The target is a PKD domain-containing protein from Tetrasphaera jenkinsii.

Target sequence: MAMITDAFHKTPLAAPQLTMQPPGGKTLVTLPNFFQVSWPDRGVLPGELDTLSAADWFGMNITLKPELNSITYSFGDGSTVGPTLNLGGPYPSGDITKTFDEAGEFQVSADAVYTGWVSIDGSEWIEIPGTVAIAGTPERVSVKTARNSLYLS

Starting binder sequence: EERYDVSSNFDLFGKLFELIFIKGQPVKLVVEVDDDDDDKFLSASVNRGGLVVEKGSSSSSSITSFTAPFKNEEELERLLWFVIADLLFDDDDQ

A model of the two together, with the target as the first chain:
Amino acid sequence: MAMITDAFHKTPLAAPQLTMQPPGGKTLVTLPNFFQVSWPDRGVLPGELDTLSAADWFGMNITLKPELNSITYSFGDGSTVGPTLNLGGPYPSGDITKTFDEAGEFQVSADAVYTGWVSIDGSEWIEIPGTVAIAGTPERVSVKTARNSLYLS
Amino acid sequence: EERYDVSSNFDLFGKLFELIFIKGQPVKLVVEVDDDDDDKFLSASVNRGGLVVEKGSSSSSSITSFTAPFKNEEELERLLWFVIADLLFDDDDQ
Repeated sequence: MAMITDAFHKTPLAAPQLTMQPPGGKTLVTLPNFFQVSWPDRGVLPGELDTLSAADWFGMNITLKPELNSITYSFGDGSTVGPTLNLGGPYPSGDITKTFDEAGEFQVSADAVYTGWVSIDGSEWIEIPGTVAIAGTPERVSVKTARNSLYLS
Repeated sequence: EERYDVSSNFDLFGKLFELIFIKGQPVKLVVEVDDDDDDKFLSASVNRGGLVVEKGSSSSSSITSFTAPFKNEEELERLLWFVIADLLFDDDDQ
């Protein structure tokens, strides 16, 4: 089991990619922003099987299956959302939202925690002890002020 | 002509709903953003049946406009969120 745990920790697990609506990395103070996680076409994705070389494993067929345990969203102002399995979504129904109270530059990110399962020579899935944390790439968000005026006409 | 400065988006929409749908009062919403070198603005004229939006910036002499109908507060709110968000975007995700 210790060798299998080490192999899982070395697996190139996919990092979450975070997108925001409005797009383009700009928003306004008080405007609600909507965040969504997507997965790149790189690395081993949640639920994707990764079969290790039998030559490195004494002729055994070791298959790993990573599982997403949680996402934690960080908004750059010290606030966070999570741990959660909610991947967010677009306006208006997305569940991962942030409204900034001050103008400024913020780094937003989503970080994943994975657990894993192993099958040895086609065995039933055995849970691998422990977790692996994978940081997503931070994205820069520029928060501007706006002046909203209503006129009766 | 009365002017209301609004610091919160849901307070803005609550006031708009009262004026438009309960009192039948047409209003004009003006949003002004200082975006580094380029002050941006939109002006949205709102009555019960429709929204007329004009957008511009200090770096351009042209003003773009469009008209969109709506049936209820929810549709109006969605339109307003979209046009305010679009004001910030220099390229297209129209």

All structures and binding effects described here are computed predictions rather than measurements.

## Mutant 1: V31A and L88F

In the starting binder, V31 in strand 2 grazes target A146, R147 and N148, while L88 in helix 2 rests against target K26, T27 and L28.

The mutant is predicted to bind worse, so the start remains the running best. A31 no longer reaches A146, and F88 stops packing against T27. The ring may fit poorly, or alanine may leave a cavity; the pair cannot distinguish these causes.

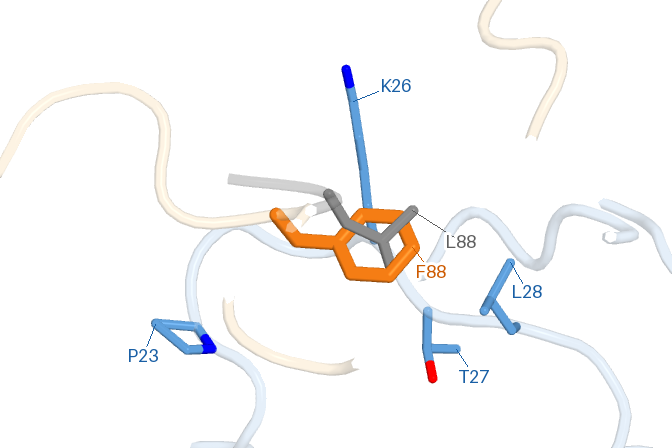
L88F beside target P23, K26, T27 and L28, with the old side chain gray, the new one orange and target residues blue. Throughout, dashed lines are the polar contacts of just the one model drawn; a bond that most other predictions lack is treated as absent in the text.

## Mutant 2: E77R

This substitution reverses the charge of binder E77, a helix 2 residue that only brushes target Y91.

Predicted affinity hardly moves, and glutamate stays. Arginine makes the same glancing contact, suggesting that the position is too peripheral for its charge to matter.

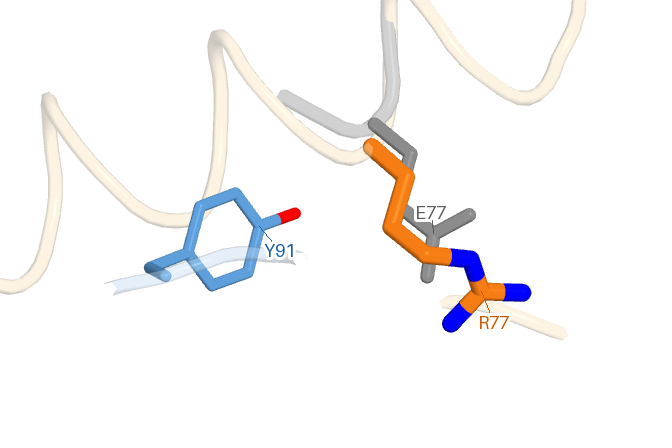
E77R beside target Y91.

## Mutant 3: L88P

Proline replaces binder L88, the helix 2 leucine lying against target K26, T27 and L28.

Predicted binding is about the same, and leucine is retained. P88 packs against L28 alone, but binder F89 picks up target K26, and binder K40 is no longer near that like charge. These shifts may offset the lost packing.

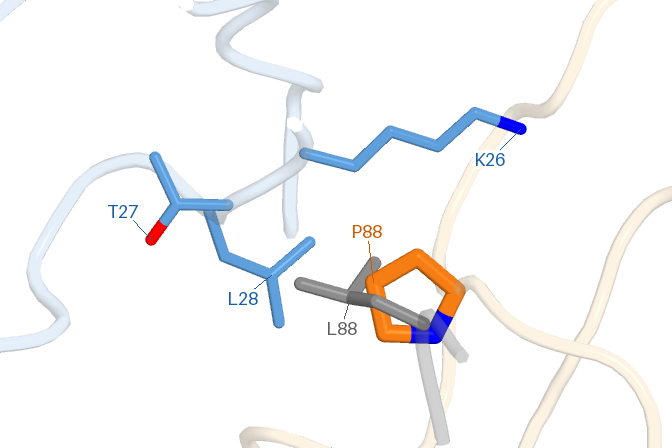
L88P with target K26, T27 and L28.

## Mutant 4: E1G and Y4I

The binder's terminal E1 leans on target Y151. Its Y4, in strand 1, packs against target L150 and L152 and pairs with the backbone of L150.

The mutant matches the running best in silico and is set aside. G1 merely grazes L152, while I4 keeps the backbone hydrogen bond and the L152 contact. Neither I4 nor binder K15 packs against L150, so some side-chain packing here appears dispensable.

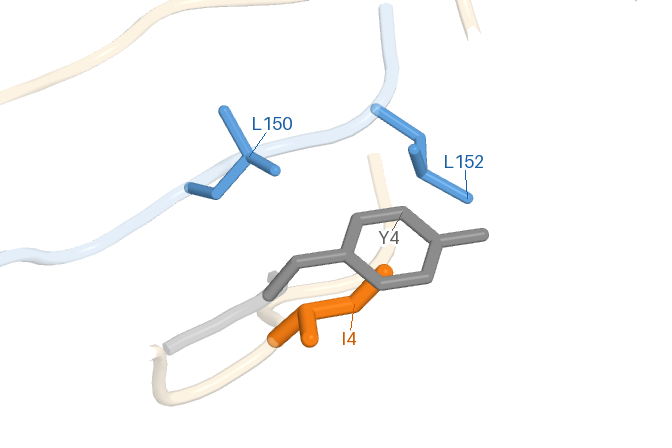
Y4I with target L150 and L152.

## Mutant 5: V30L

Binder V30, in strand 2, shares a backbone hydrogen bond with target S149 and sits against target Y151.

Leucine leaves predicted affinity essentially unchanged and is not adopted. Both contacts persist, probably because either aliphatic side chain can meet the tyrosine without disturbing the strand.

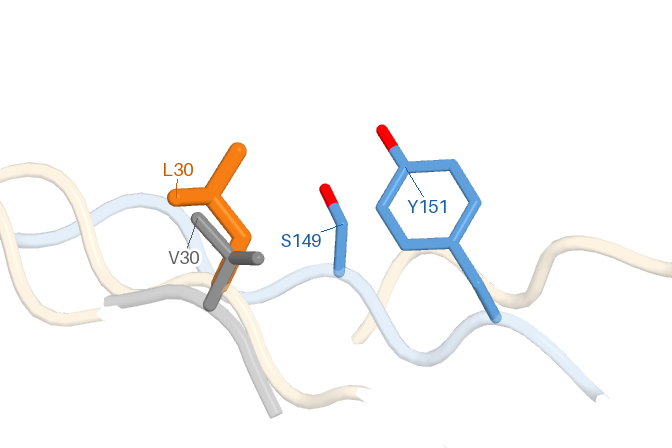
V30L with target S149 and Y151.

## Mutant 6: Y4W and F89W

Two binder aromatics become tryptophan: Y4, which contacts target L150 and L152, and the loop residue F89, which lies against target P23.

Predicted binding is comparable, and neither substitution is kept. W4 still packs against L150 but loses its backbone bond and L152 packing, while W89 stays on P23. A new hydrogen bond from the backbone of binder V27 to target S153 may compensate.

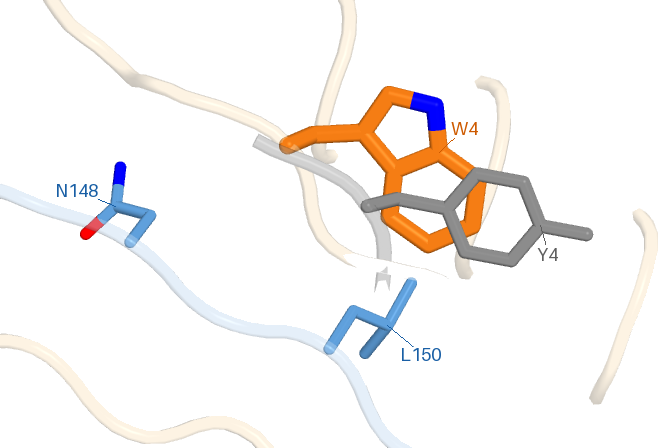
Y4W near target N148 and L150, with the old binder superimposed on the new pose.

## Mutant 7: V33S

Serine replaces binder V33, which reaches from strand 2 to target L28 and A146.

Predicted affinity falls sharply, and valine stays. The mutant cannot be placed reliably on the target, so its contacts are unknown. A plausible explanation is that a small, polar side chain cannot supply the hydrophobic packing that links these two target segments.

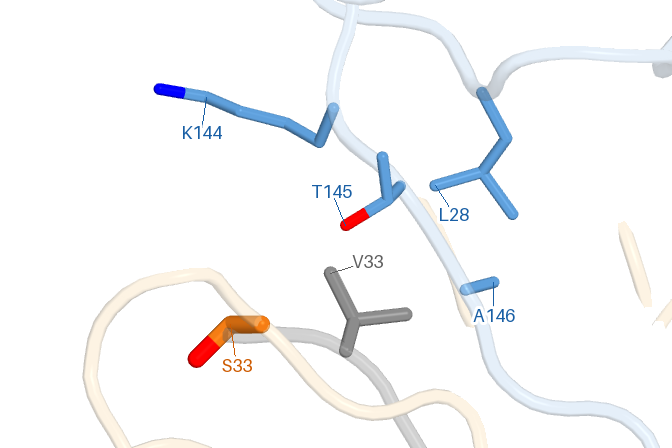
V33S superimposed on the earlier design's pose, near target L28, K144, T145 and A146.

## Mutant 8: P26F

Binder P26 lies in a loop and hydrogen-bonds through its backbone to the target's terminal S153.

Phenylalanine makes little difference to predicted binding and is not retained. The bond between the backbones survives, another bond to S153 disappears, and binder R78 gains contact with target P92. Proline's rigidity seems unnecessary here.

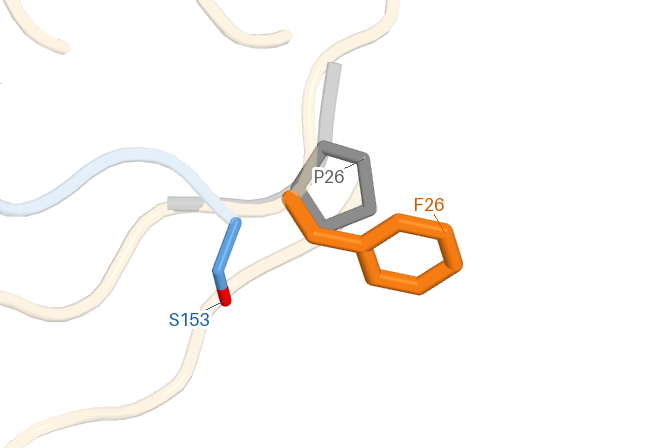
P26F beside target S153.

## Mutant 9: R78A

Binder R78, in helix 2, packs against Y91 in a target loop. Alanine removes its charge and most of its length.

The substitution is predicted to boost binding, and this mutant becomes the running best. A78 still touches Y91, and its backbone now hydrogen-bonds to it. The short, helix-favoring side chain may let the tyrosine settle against the helix without having to immobilize a flexible arginine.

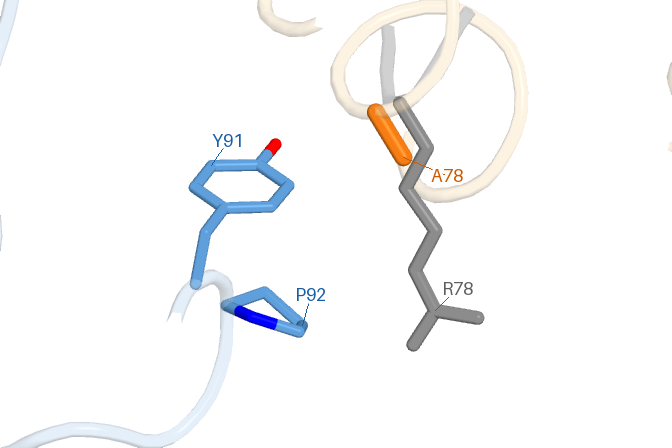
R78A with target Y91 and P92.

## Mutant 10: L19N and F89N

Asparagine replaces two hydrophobic binder residues: L19 in helix 1, which contacts target L152, and F89, which meets target P23.

Predicted affinity holds about level, so the running best stands. N19 still packs against L152, whereas N89 only skims target P23 and G24. Several other packing contacts shift, and new hydrogen bonds, from binder R3 to target Y151 and binder D34 to target T145, may balance the losses.

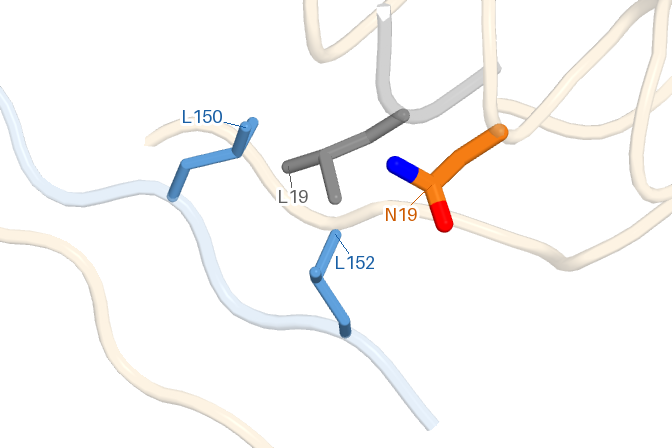
L19N with target L150 and L152.

## Mutant 11: A78L and L88A

Both substitutions fall in binder helix 2, where A78 touches and hydrogen-bonds to target Y91, and L88 covers target K26, T27 and L28.

The mutant underperforms in silico and is dropped. L78 keeps the Y91 packing but loses the hydrogen bond. A88 retains its neighbors and adds a bond from its backbone to target K144, while target K26 trades a salt bridge with binder D35 for one with binder D90. Extra bulk at 78 or thinner packing at 88 could be responsible.

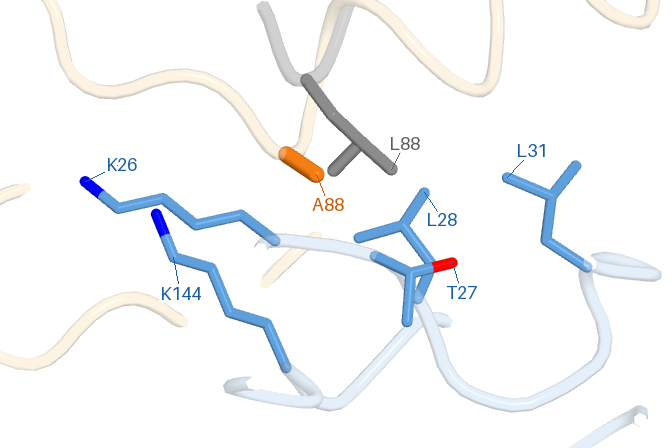
L88A among target K26, T27, L28, L31 and K144.

## Mutant 12: W81Y

Binder W81 projects from helix 2 among target Q21, P22, L31, P32, F34 and Y91, hydrogen-bonding to the backbone of P32.

Predicted binding is stronger, and W81Y joins R78A in the running best. Y81 packs against P22, L31, F34 and Y91 and bonds to the backbones of both Q21 and P32. Binder D34 also pairs with target T145, although some packing elsewhere is lost. Tyrosine probably suits this pocket because its ring meets the hydrophobic walls while its hydroxyl can both donate and accept hydrogen bonds.

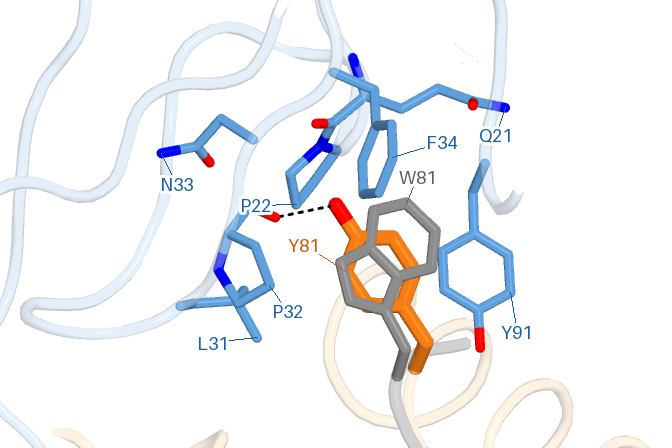
W81Y among target Q21, P22, L31, P32, F34 and Y91.

## Mutant 13: L88F

Binder L88, still against target K26, T27 and L28, becomes phenylalanine, this time as a single substitution.

Predicted affinity falls, and leucine stays. F88 keeps those neighbors and reaches target K144, but binder Y81 loses its packing with target P22, and binder D34 its backbone bond to target T145. The larger ring appears to gain local contact by disturbing the surrounding interface, which could also explain mutant 1.

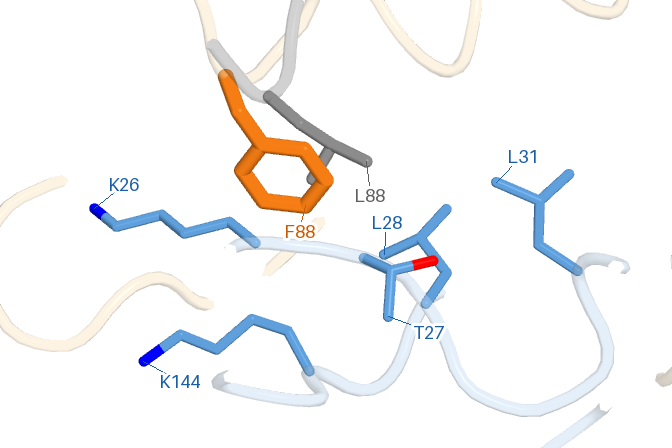
L88F among target K26, T27, L28, L31 and K144.

## Mutant 14: E32D and V33I

In binder strand 2, E32 pairs with the backbone of target R147, and V33 rests on target L28.

The mutant is predicted to bind about as well as the running best and is not carried forward. D32 keeps the pairing and adds a salt bridge to R147, without evident net benefit. I33 stays on L28, suggesting that isoleucine preserves the hydrophobic character that serine lacks.

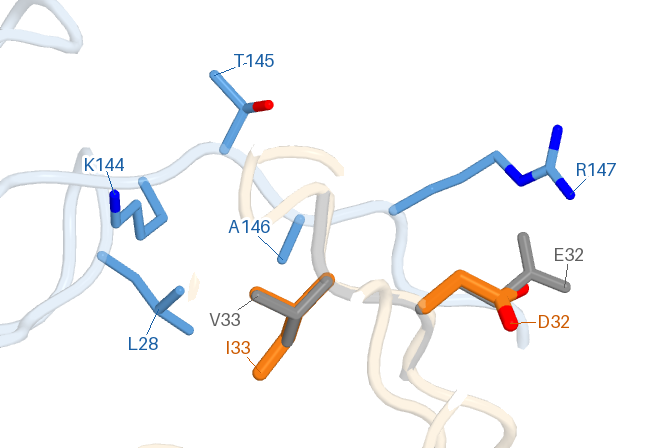
E32D and V33I with target L28, K144, T145, A146 and R147.

## Mutant 15: N9Q and D35Q

Binder N9, in helix 1, hydrogen-bonds to target T30. Binder D35, in a loop, forms salt bridges with target K26 and K144 and packs against the latter.

The mutant outperforms the running best in silico and replaces it. Q9 keeps a bond from its backbone to T30 and packs against target L28, T30 and L31, while binder I84 also gains L28. Q35 still touches K144 but forms neither salt bridge. Glutamine's longer reach at position 9 may improve packing, though neither substitution is tested alone.

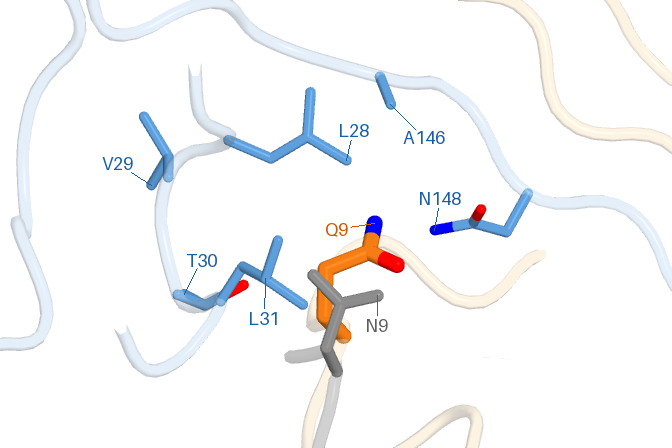
N9Q among target L28, V29, T30, L31, A146 and N148.

## What the predictions favor

The best design carries N9Q, D35Q, R78A and W81Y. Its interface is modelled with confidence, and it is predicted to bind far better than the start.

Final binder sequence: EERYDVSSQFDLFGKLFELIFIKGQPVKLVVEVDQDDDDKFLSASVNRGGLVVEKGSSSSSSITSFTAPFKNEEELEALLYFVIADLLFDDDDQ

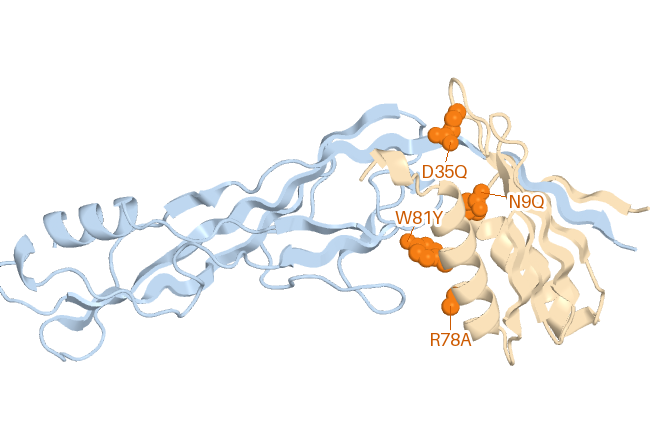
The final complex, with the target pale blue, the binder pale orange and side chains that differ from the start as orange spheres.

The predictions favor a binder whose strands pair with the target's C-terminal strand, through the backbones of binder positions 2, 4, 6, 28, 30 and 32, extended by loop residue 34. Binder L12, L16 and L29 provide hydrophobic cover for target L150. The side chains tried at binder positions 1, 4, 19, 26, 30, 32, 77 and 89, many in pairs, make little predicted difference.

Side-chain choice matters more around target L28 and Y91. The favored binder has a branched hydrophobic residue at 33, a small alanine at 78, a tyrosine that both packs and hydrogen-bonds at 81, and a moderately sized nonpolar residue such as leucine at 88. Glutamines at 9 and 35 are favored as a pair. The predictions argue against phenylalanine at 88, against combining leucine at 78 with alanine at 88, and most strongly against a small polar residue such as serine at 33.